# Reshaping a nanobody against a thioesterase-like protein

The target is a fluoroacetyl-CoA-specific thioesterase-like domain-containing protein from Eubacteriales, and the sequence here may be one domain of it.

Target sequence: MLETGIRGEAKEVVSESNSAQAMKSGELKVYATPSMIALMEQAAYKSVAAELEEGKGTVGTLMNVSHISATPLGMEVTAKSELVEIDRKRLVFKVEAFDERGRIGEGTHERFMIDNEKFQEKANNK

Starting nanobody: EVQLVESGGGTVQPGGSLRLSCEVSGTTFSRASVGWDRQAPGKQRELVATIGSFGFTYYADSVKGRFAISRDKDKNTVYLEMNNLKPEDTAVYYCDVFYIPEGGNEGYRSWGQGTQVTVSS

The two are predicted to dock like this:
């Protein structure tokens, strides 16, 4: 059942491929801000997937986060989410990310519930 | 000026329990994470547990399932419940706070003076 309080989690290890340098979001070999954002989205969208009807999903509509500590190659990063508001089809999550030394990012993320096939068709016919 | 006062350390036998407290005072703590580090003799300081501004917790693998961190925002206090203590948990435990001052986007970290935890048979 879709309800507030649902939590999600996603993990990855920092490597050259998700580094700022590789993502072209910076010049250093540290965990990329867009990579952290993607991991937070993964935690959030997967956390509610099983509570939706077949053929339904969500799309990201807002990401308002700070990336406040750098993580070197080789460390594990964990993103965590909690669904805190449901307004019709609009879902609001709180998100945080941690590496092995502590918190590295935090903020809010919004997603919108959609019919997967209809949404994809509309995007393709833009 | 952030200040941290730890308490609750002591000596216990293996399998015992302790509760550490850290009272945090100073400026605004919205967006703060508070946690515990420890340092055993001859070893580097390591993260034990942290609780983020939204209440998410993170634990080092060595303490998962045995330690629990919690926060009472009304008292500006963070607790570390330590259960099933082992000799390798012997260390000085430091409360730490990582915060971003209001209106800023740069983080600051402060530590307390530490409290000794000794697990001995």
């Amino acid at each position: 059942m879709l309800e507030t309080g649902i939590r999600g989690e996603a993990k990855e290890v920092v490597s050259e491929s998700n580094s700022a340098q590789a993502m072209k979001s910076g010049e250093l070999k540290v965990y990329a801000t867009p990579s952290m954002i993607a991991l937070m989205e993964q935690a959030a969208y997967k956390s509610v997937a099983a509570e939706l009807e077949e053929g339904k999903g969500t799309v990201g509509t807002l990401m308002n986060v700070s990336h406040i500590s750098a993580t070197p190659l080789g460390m594990e990063v964990t993103a965590k989410s909690e669904l805190v508001e449901i307004d019709r089809k609009r879902l609001v999550f709180k998100v945080e990310a941690f590496d092995e030394r502590g918190r590295i990012g935090e903020g809010t993320h919004e997603r919108f519930m959609i019919d997967n096939e209809k949404f994809q068709e509309k995007a393709n016919n833009k | 000026e952030v200040q941290l006062v730890e308490s609750g350390g002591g000596t216990v036998q293996p399998g015992g329990s302790l509760r550490l407290s850290c009272e945090v005072s100073g400026t605004t703590f919205s967006r703060a994470s508070v946690g515990w580090d420890r340092q055993a003799p001859g070893k580097q300081r390591e993260l034990v547990a942290t609780i983020g501004s939204f209440g998410f917790t993170y634990y080092a693998d060595s303490v998962k399932g045995r330690f629990a961190i919690s926060r009472d925002k009304d008292k500006n206090t963070v607790y570390l419940e330590m259960n099933n203590l082992k000799p390798e948990d012997t260390a000085v435990y430091y409360c730490d706070v990582f915060y971003i001052p209001e209106g800023g986007n740069e983080g600051y970290r402060s530590w307390g003076q530490g409290t000794q935890v000794t697990v001995s048979s």

The site spans several strands and nearby loops. It mixes charged target residues, including K80, K94, E96, R103 and E106, with the hydrophobic F98 and I68.

Every structure and effect here is computed from predicted complexes rather than measured. Numbering runs sequentially along each chain, not by an antibody scheme. Each round builds on the best design so far and is compared with it.

## Round 1: R to K at position 31

Binder R31, in CDR1, hydrogen-bonds through its backbone to target R103. With lysine here, the nanobody is expected to be a much weaker binder, so arginine stays. The variant cannot be placed reliably on the target. Lysine keeps both the backbone and the positive charge, so the original contact does not explain the loss.

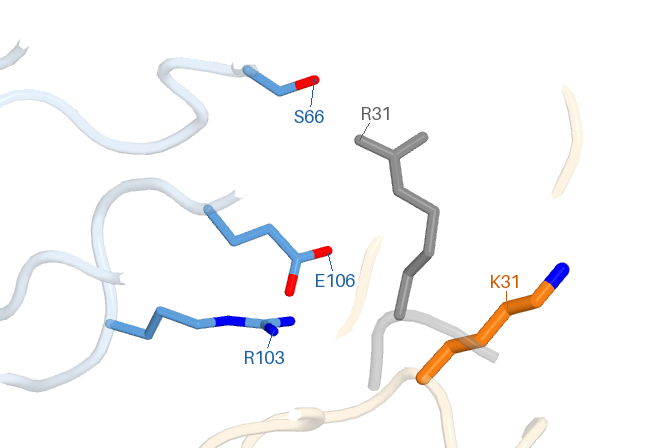
R to K at position 31, with the old side chain in gray, the new one in orange and target S66, R103 and E106 in blue. Here and below, any dashes link polar atoms that lie close in one sampled model; the text counts only contacts that most of the models share.

## Round 2: T to S at position 50

In CDR2, binder T50 rests against target F98. The serine version is expected to be a far weaker binder and is dropped. Its position on the target is uncertain, but serine lacks threonine's methyl group, which may be needed against the aromatic ring.

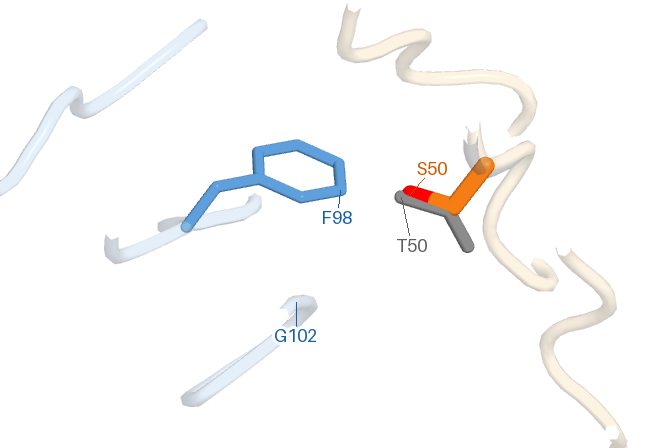
T to S at position 50, overlaid on the earlier design's pose, with target F98 and G102.

## Round 3: S to N at position 33

Binder S33, in CDR1, sits against target R103. Asparagine is expected to make a much weaker binder, leaving the starting design in place. No dependable arrangement of the complex emerges. Perhaps the space beside the target's arginine is too tight for the larger side chain.

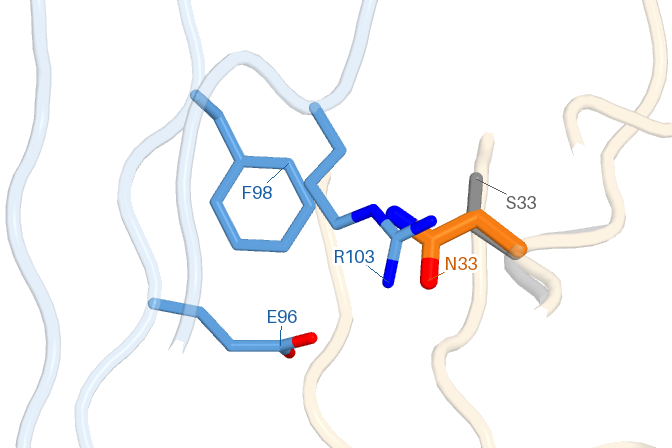
S to N at position 33, overlaid on the earlier design's pose, with target E96, F98 and R103.

## Round 4: F to W at position 54

The ring of binder F54, in CDR2, lies across target K94, E96, E106 and G107. A far weaker binder is expected with tryptophan, and the replacement is discarded. The prediction leaves it unclear how this variant docks. One possibility is that the double ring is too bulky for this patch.

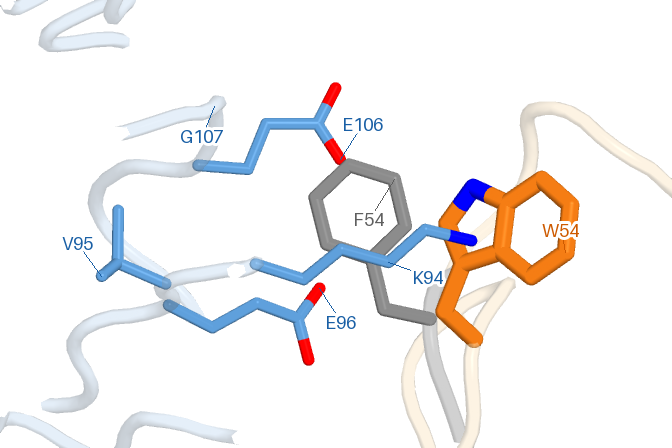
F to W at position 54, overlaid on the earlier design's pose, with target K94, V95, E96, E106 and G107.

## Round 5: Y to W at position 58

Binder Y58, also in CDR2, leans on target F98. The tryptophan variant is expected to be a stronger binder and becomes the best design so far. W58 keeps the contact with target F98 and also reaches target E100. Its broader ring probably covers more surface where the strand gives way to a loop.

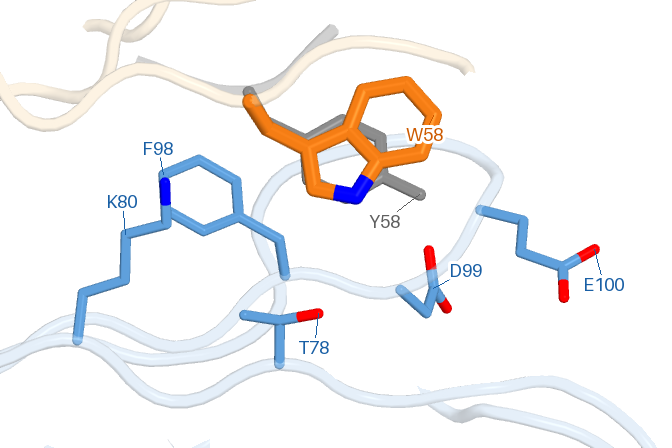
Y to W at position 58, with target T78, K80, F98, D99 and E100.

## Round 6: S to A at position 33 and F to L at position 98

Binder S33 touches target R103, while the binder's own F98, in CDR3, touches target I68. Together, alanine and leucine are expected to give a stronger binder, and both carry forward.

A33 stays against target R103, and L98 now meets that arginine in place of target I68. Binder R109 also gains a hydrogen bond to the backbone of target R101. The pair may fit more closely around the target's R103, but neither replacement can be credited alone.

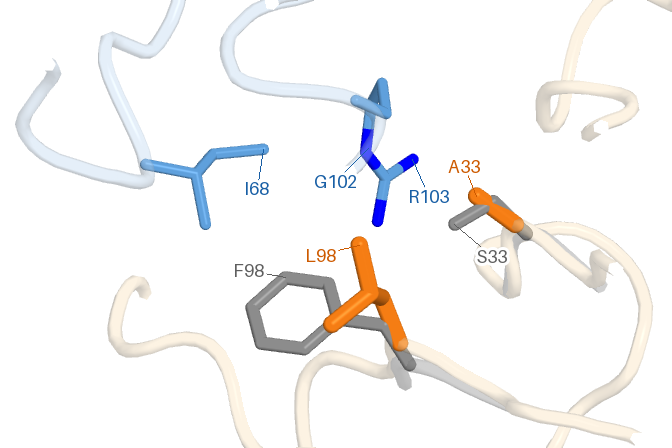
S to A at position 33 and F to L at position 98, with target I68, G102 and R103.

## Round 7: W to V at position 58

Binder W58 spans target F98 and E100. With valine, the design is expected to be a much weaker binder, so tryptophan remains. V58 still touches target F98 but loses E100, probably because it is too short. A new backbone-to-backbone hydrogen bond between binder G107 and target I68 apparently does not compensate.

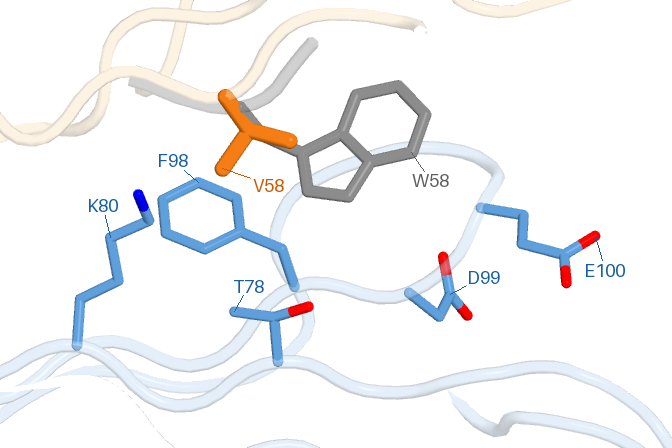
W to V at position 58, with target T78, K80, F98, D99 and E100.

## Round 8: L to N at position 98

Binder L98 offers a nonpolar surface to target R103. Asparagine is expected to yield a stronger binder, making this the best design so far.

N98 hydrogen-bonds to target R103 through both its backbone and its side chain, and binder F54 picks up a contact with target V95. Asparagine has about the reach of leucine, but its amide oxygen can accept a hydrogen bond, which likely makes it a better neighbor for arginine.

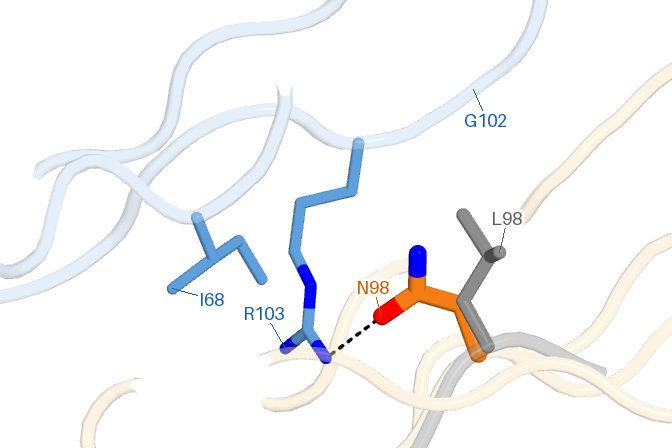
L to N at position 98, with target I68, G102 and R103.

## Round 9: W to V at position 58, alongside N98

In the design that now carries N98, binder W58 still covers target F98 and E100. The valine variant is expected to be a weaker binder and is set aside. V58 retains only target F98, and binder F56 loses touch with target K94. The penalty is smaller than in round 7, though it again suggests that the ring's reach matters.

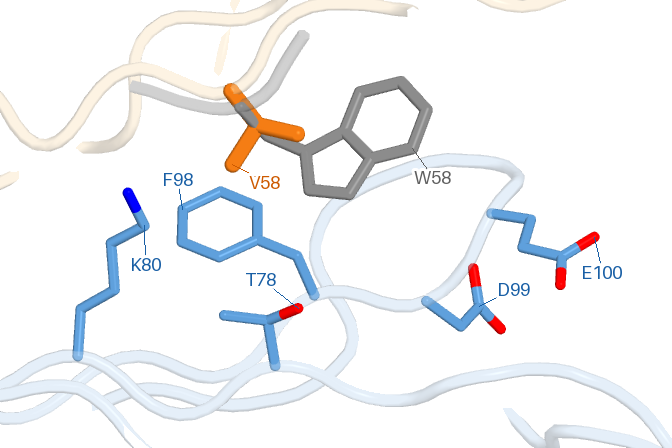
W to V at position 58, with target T78, K80, F98, D99 and E100.

## Round 10: Y to W at position 99

Binder Y99, in CDR3, only grazes target R103. Predicted binding is about the same with tryptophan, so tyrosine is kept. W99 makes no consistent contact with the target, which presumably leaves its extra surface unused.

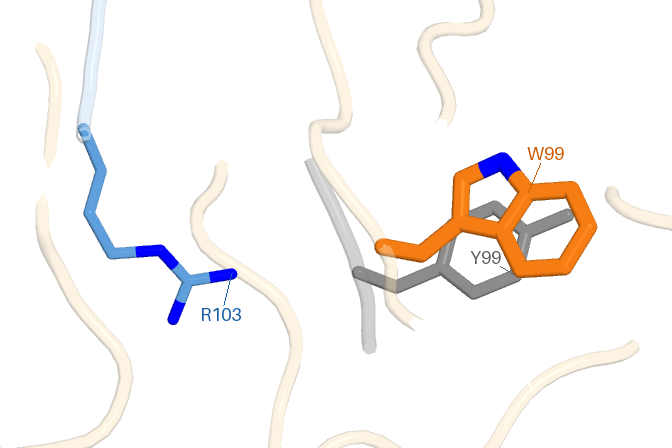
Y to W at position 99, with target R103.

## Round 11: G to A at position 107

The binder's G107, in CDR3, brushes target I68. The alanine version is expected to be a comparable binder and is not adopted. A107 does settle against I68, but one added methyl group may bury too little surface to matter.

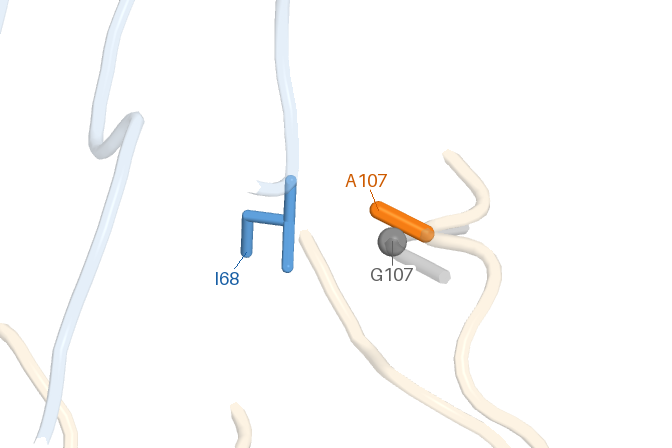
G to A at position 107, with target I68.

## Round 12: T to D at position 28

Binder T28, in CDR1, has no lasting contact with the target. Aspartate is expected to leave binding essentially unchanged, and threonine stays. D28 does not engage the target either. Elsewhere, binder R31 loses a salt bridge to target E106 and binder F54 loses target V95, suggesting that neither contact is decisive in this design.

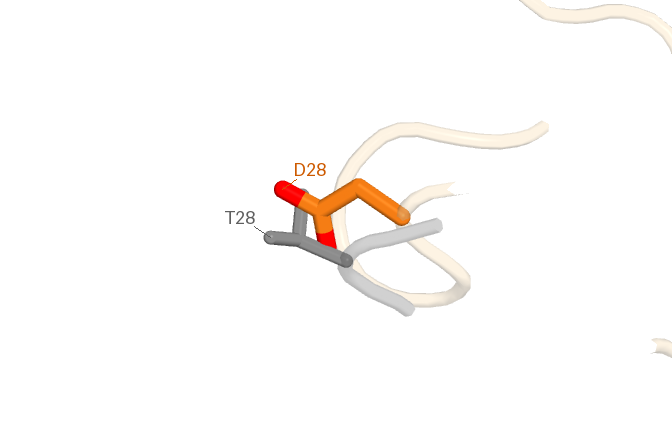
T to D at position 28, with no target residue near enough to draw.

## Round 13: F to E at position 56

Binder F56, in CDR2, nestles among target R7, K80, S81, E82, K94, V95, E96 and F98. Glutamate is expected to produce a far weaker binder and is rejected.

The variant has no trustworthy docked position. Although the patch holds positive charges, the ring probably suits the nonpolar stems of these long side chains. Glutamate would give up much of that packing and bring a negative charge near target E82 and E96.

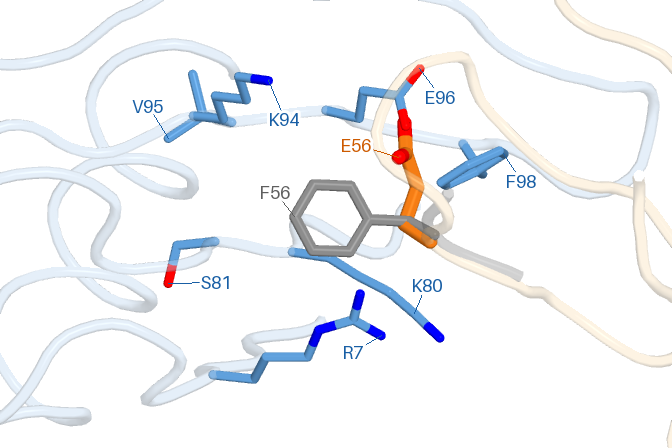
F to E at position 56, overlaid on the earlier design's pose, with target R7, K80, S81, K94, V95, E96 and F98.

## Round 14: W to R at position 58

Arginine takes the place of binder W58, which lies on target F98 and E100. The result is expected to be a much weaker binder, so W58 is retained. The modelled complex is too uncertain to show new contacts. Arginine is long and could in principle pair with target E100, so the outcome suggests that a broad aromatic face matters more here than length or charge.

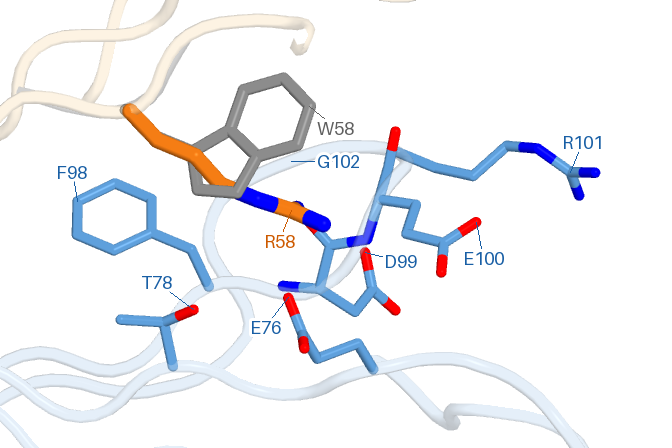
W to R at position 58, overlaid on the earlier design's pose, with target E76, T78, F98, D99, E100, R101 and G102.

## Round 15: G to D at position 55

Binder G55, in CDR2, makes glancing contact with target R7 and E96. With aspartate, the nanobody is expected to bind about as well as before, and glycine is kept. D55 only skims target R7, so the opposite charges seem not to form a useful pair.

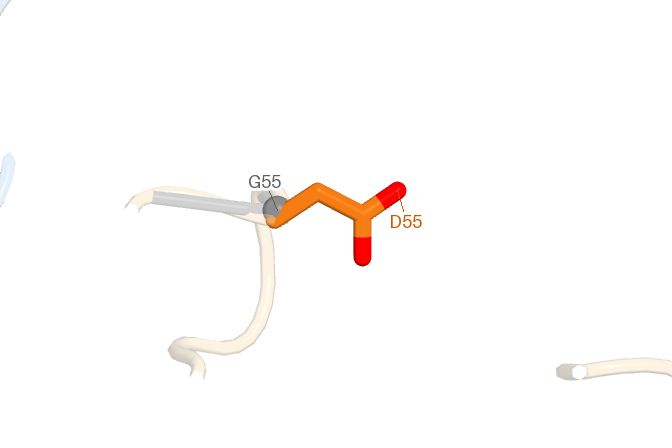
G to D at position 55, with no target residue near enough to draw.

## Round 16: W to V at position 58 and G to A at position 107

Binder W58 contacts target F98 and E100, while binder G107 lightly touches target I68. This combination is expected to be a weaker binder, and neither replacement is kept. A107 rests on target I68, while V58 loses target E100. Given rounds 9 and 11, valine is the likely cause.

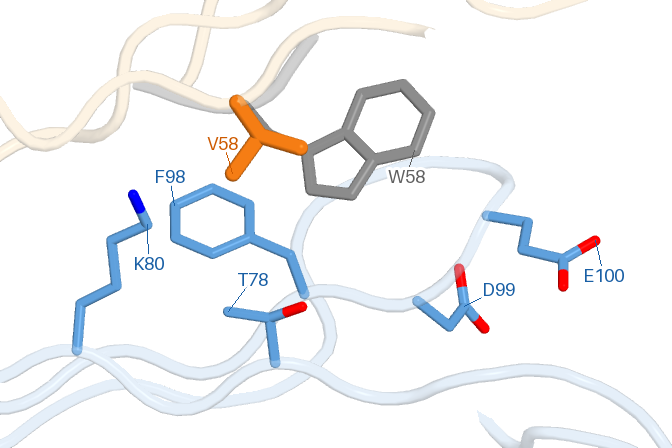
W to V at position 58, with target T78, K80, F98, D99 and E100.

## Round 17: W to V at position 58 and Y to W at position 99

Binder W58 sits on target F98 and E100, and binder Y99 just reaches target R103. A weaker binder is expected from replacing both, so the best design so far stands. V58 touches only target F98, and W99 finds no stable partner. Rounds 9 and 10 again point to valine as the source of the loss.

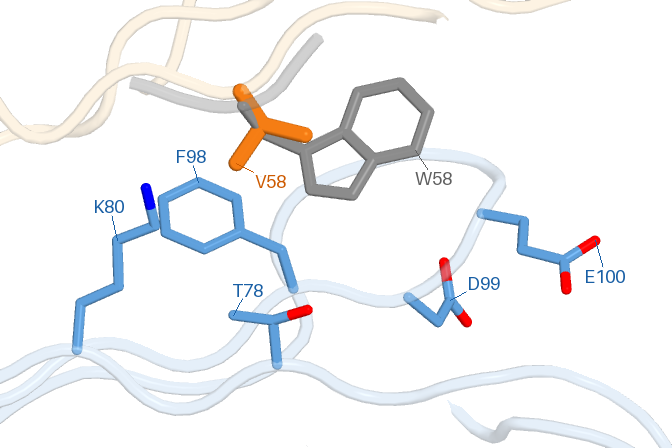
W to V at position 58, with target T78, K80, F98, D99 and E100.

## The final design

The best design overall comes from round 8: EVQLVESGGGTVQPGGSLRLSCEVSGTTFSRAAVGWDRQAPGKQRELVATIGSFGFTWYADSVKGRFAISRDKDKNTVYLEMNNLKPEDTAVYYCDVNYIPEGGNEGYRSWGQGTQVTVSS

Relative to the start, it carries S to A at position 33, Y to W at position 58 and F to N at position 98. It is expected to be a much stronger binder than the starting nanobody, though confidence in its predicted interface is only moderate.

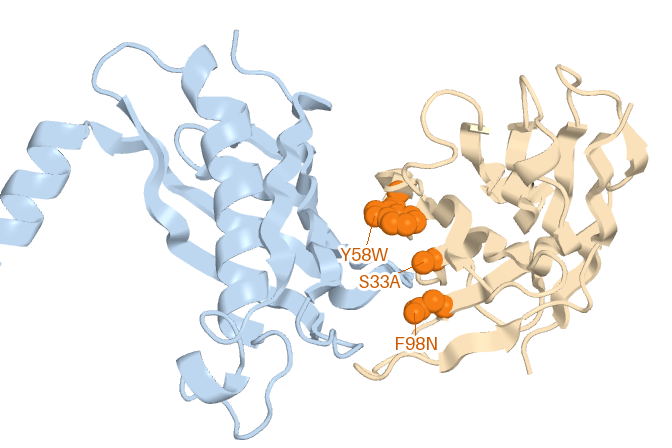
The final complex, with the target in pale blue, the binder in pale orange and side chains that differ from the start as orange spheres.

## What this target wants from a binder

The predictions favor an aromatic CDR2 laid across the target's strands. That means phenylalanine at binder positions 54 and 56, around target K94 and E96, and tryptophan at 58, covering target F98 and E100. Threonine is preferred at binder position 50, also against target F98.

Around target R103, they favor a compact residue at binder position 33 and a hydrogen-bonding asparagine at 98, although alanine at 33 is never tested alone. Binder R31 and S53 also hydrogen-bond to that arginine, with S53 untested by replacement.

The predictions argue against valine or arginine at binder position 58, glutamate at 56, tryptophan at 54 and asparagine at 33. Even the conservative choices of lysine at 31 and serine at 50 carry large predicted costs. The replacements tried at the fringe of the interface, at binder positions 28, 55, 99 and 107, make little predicted difference.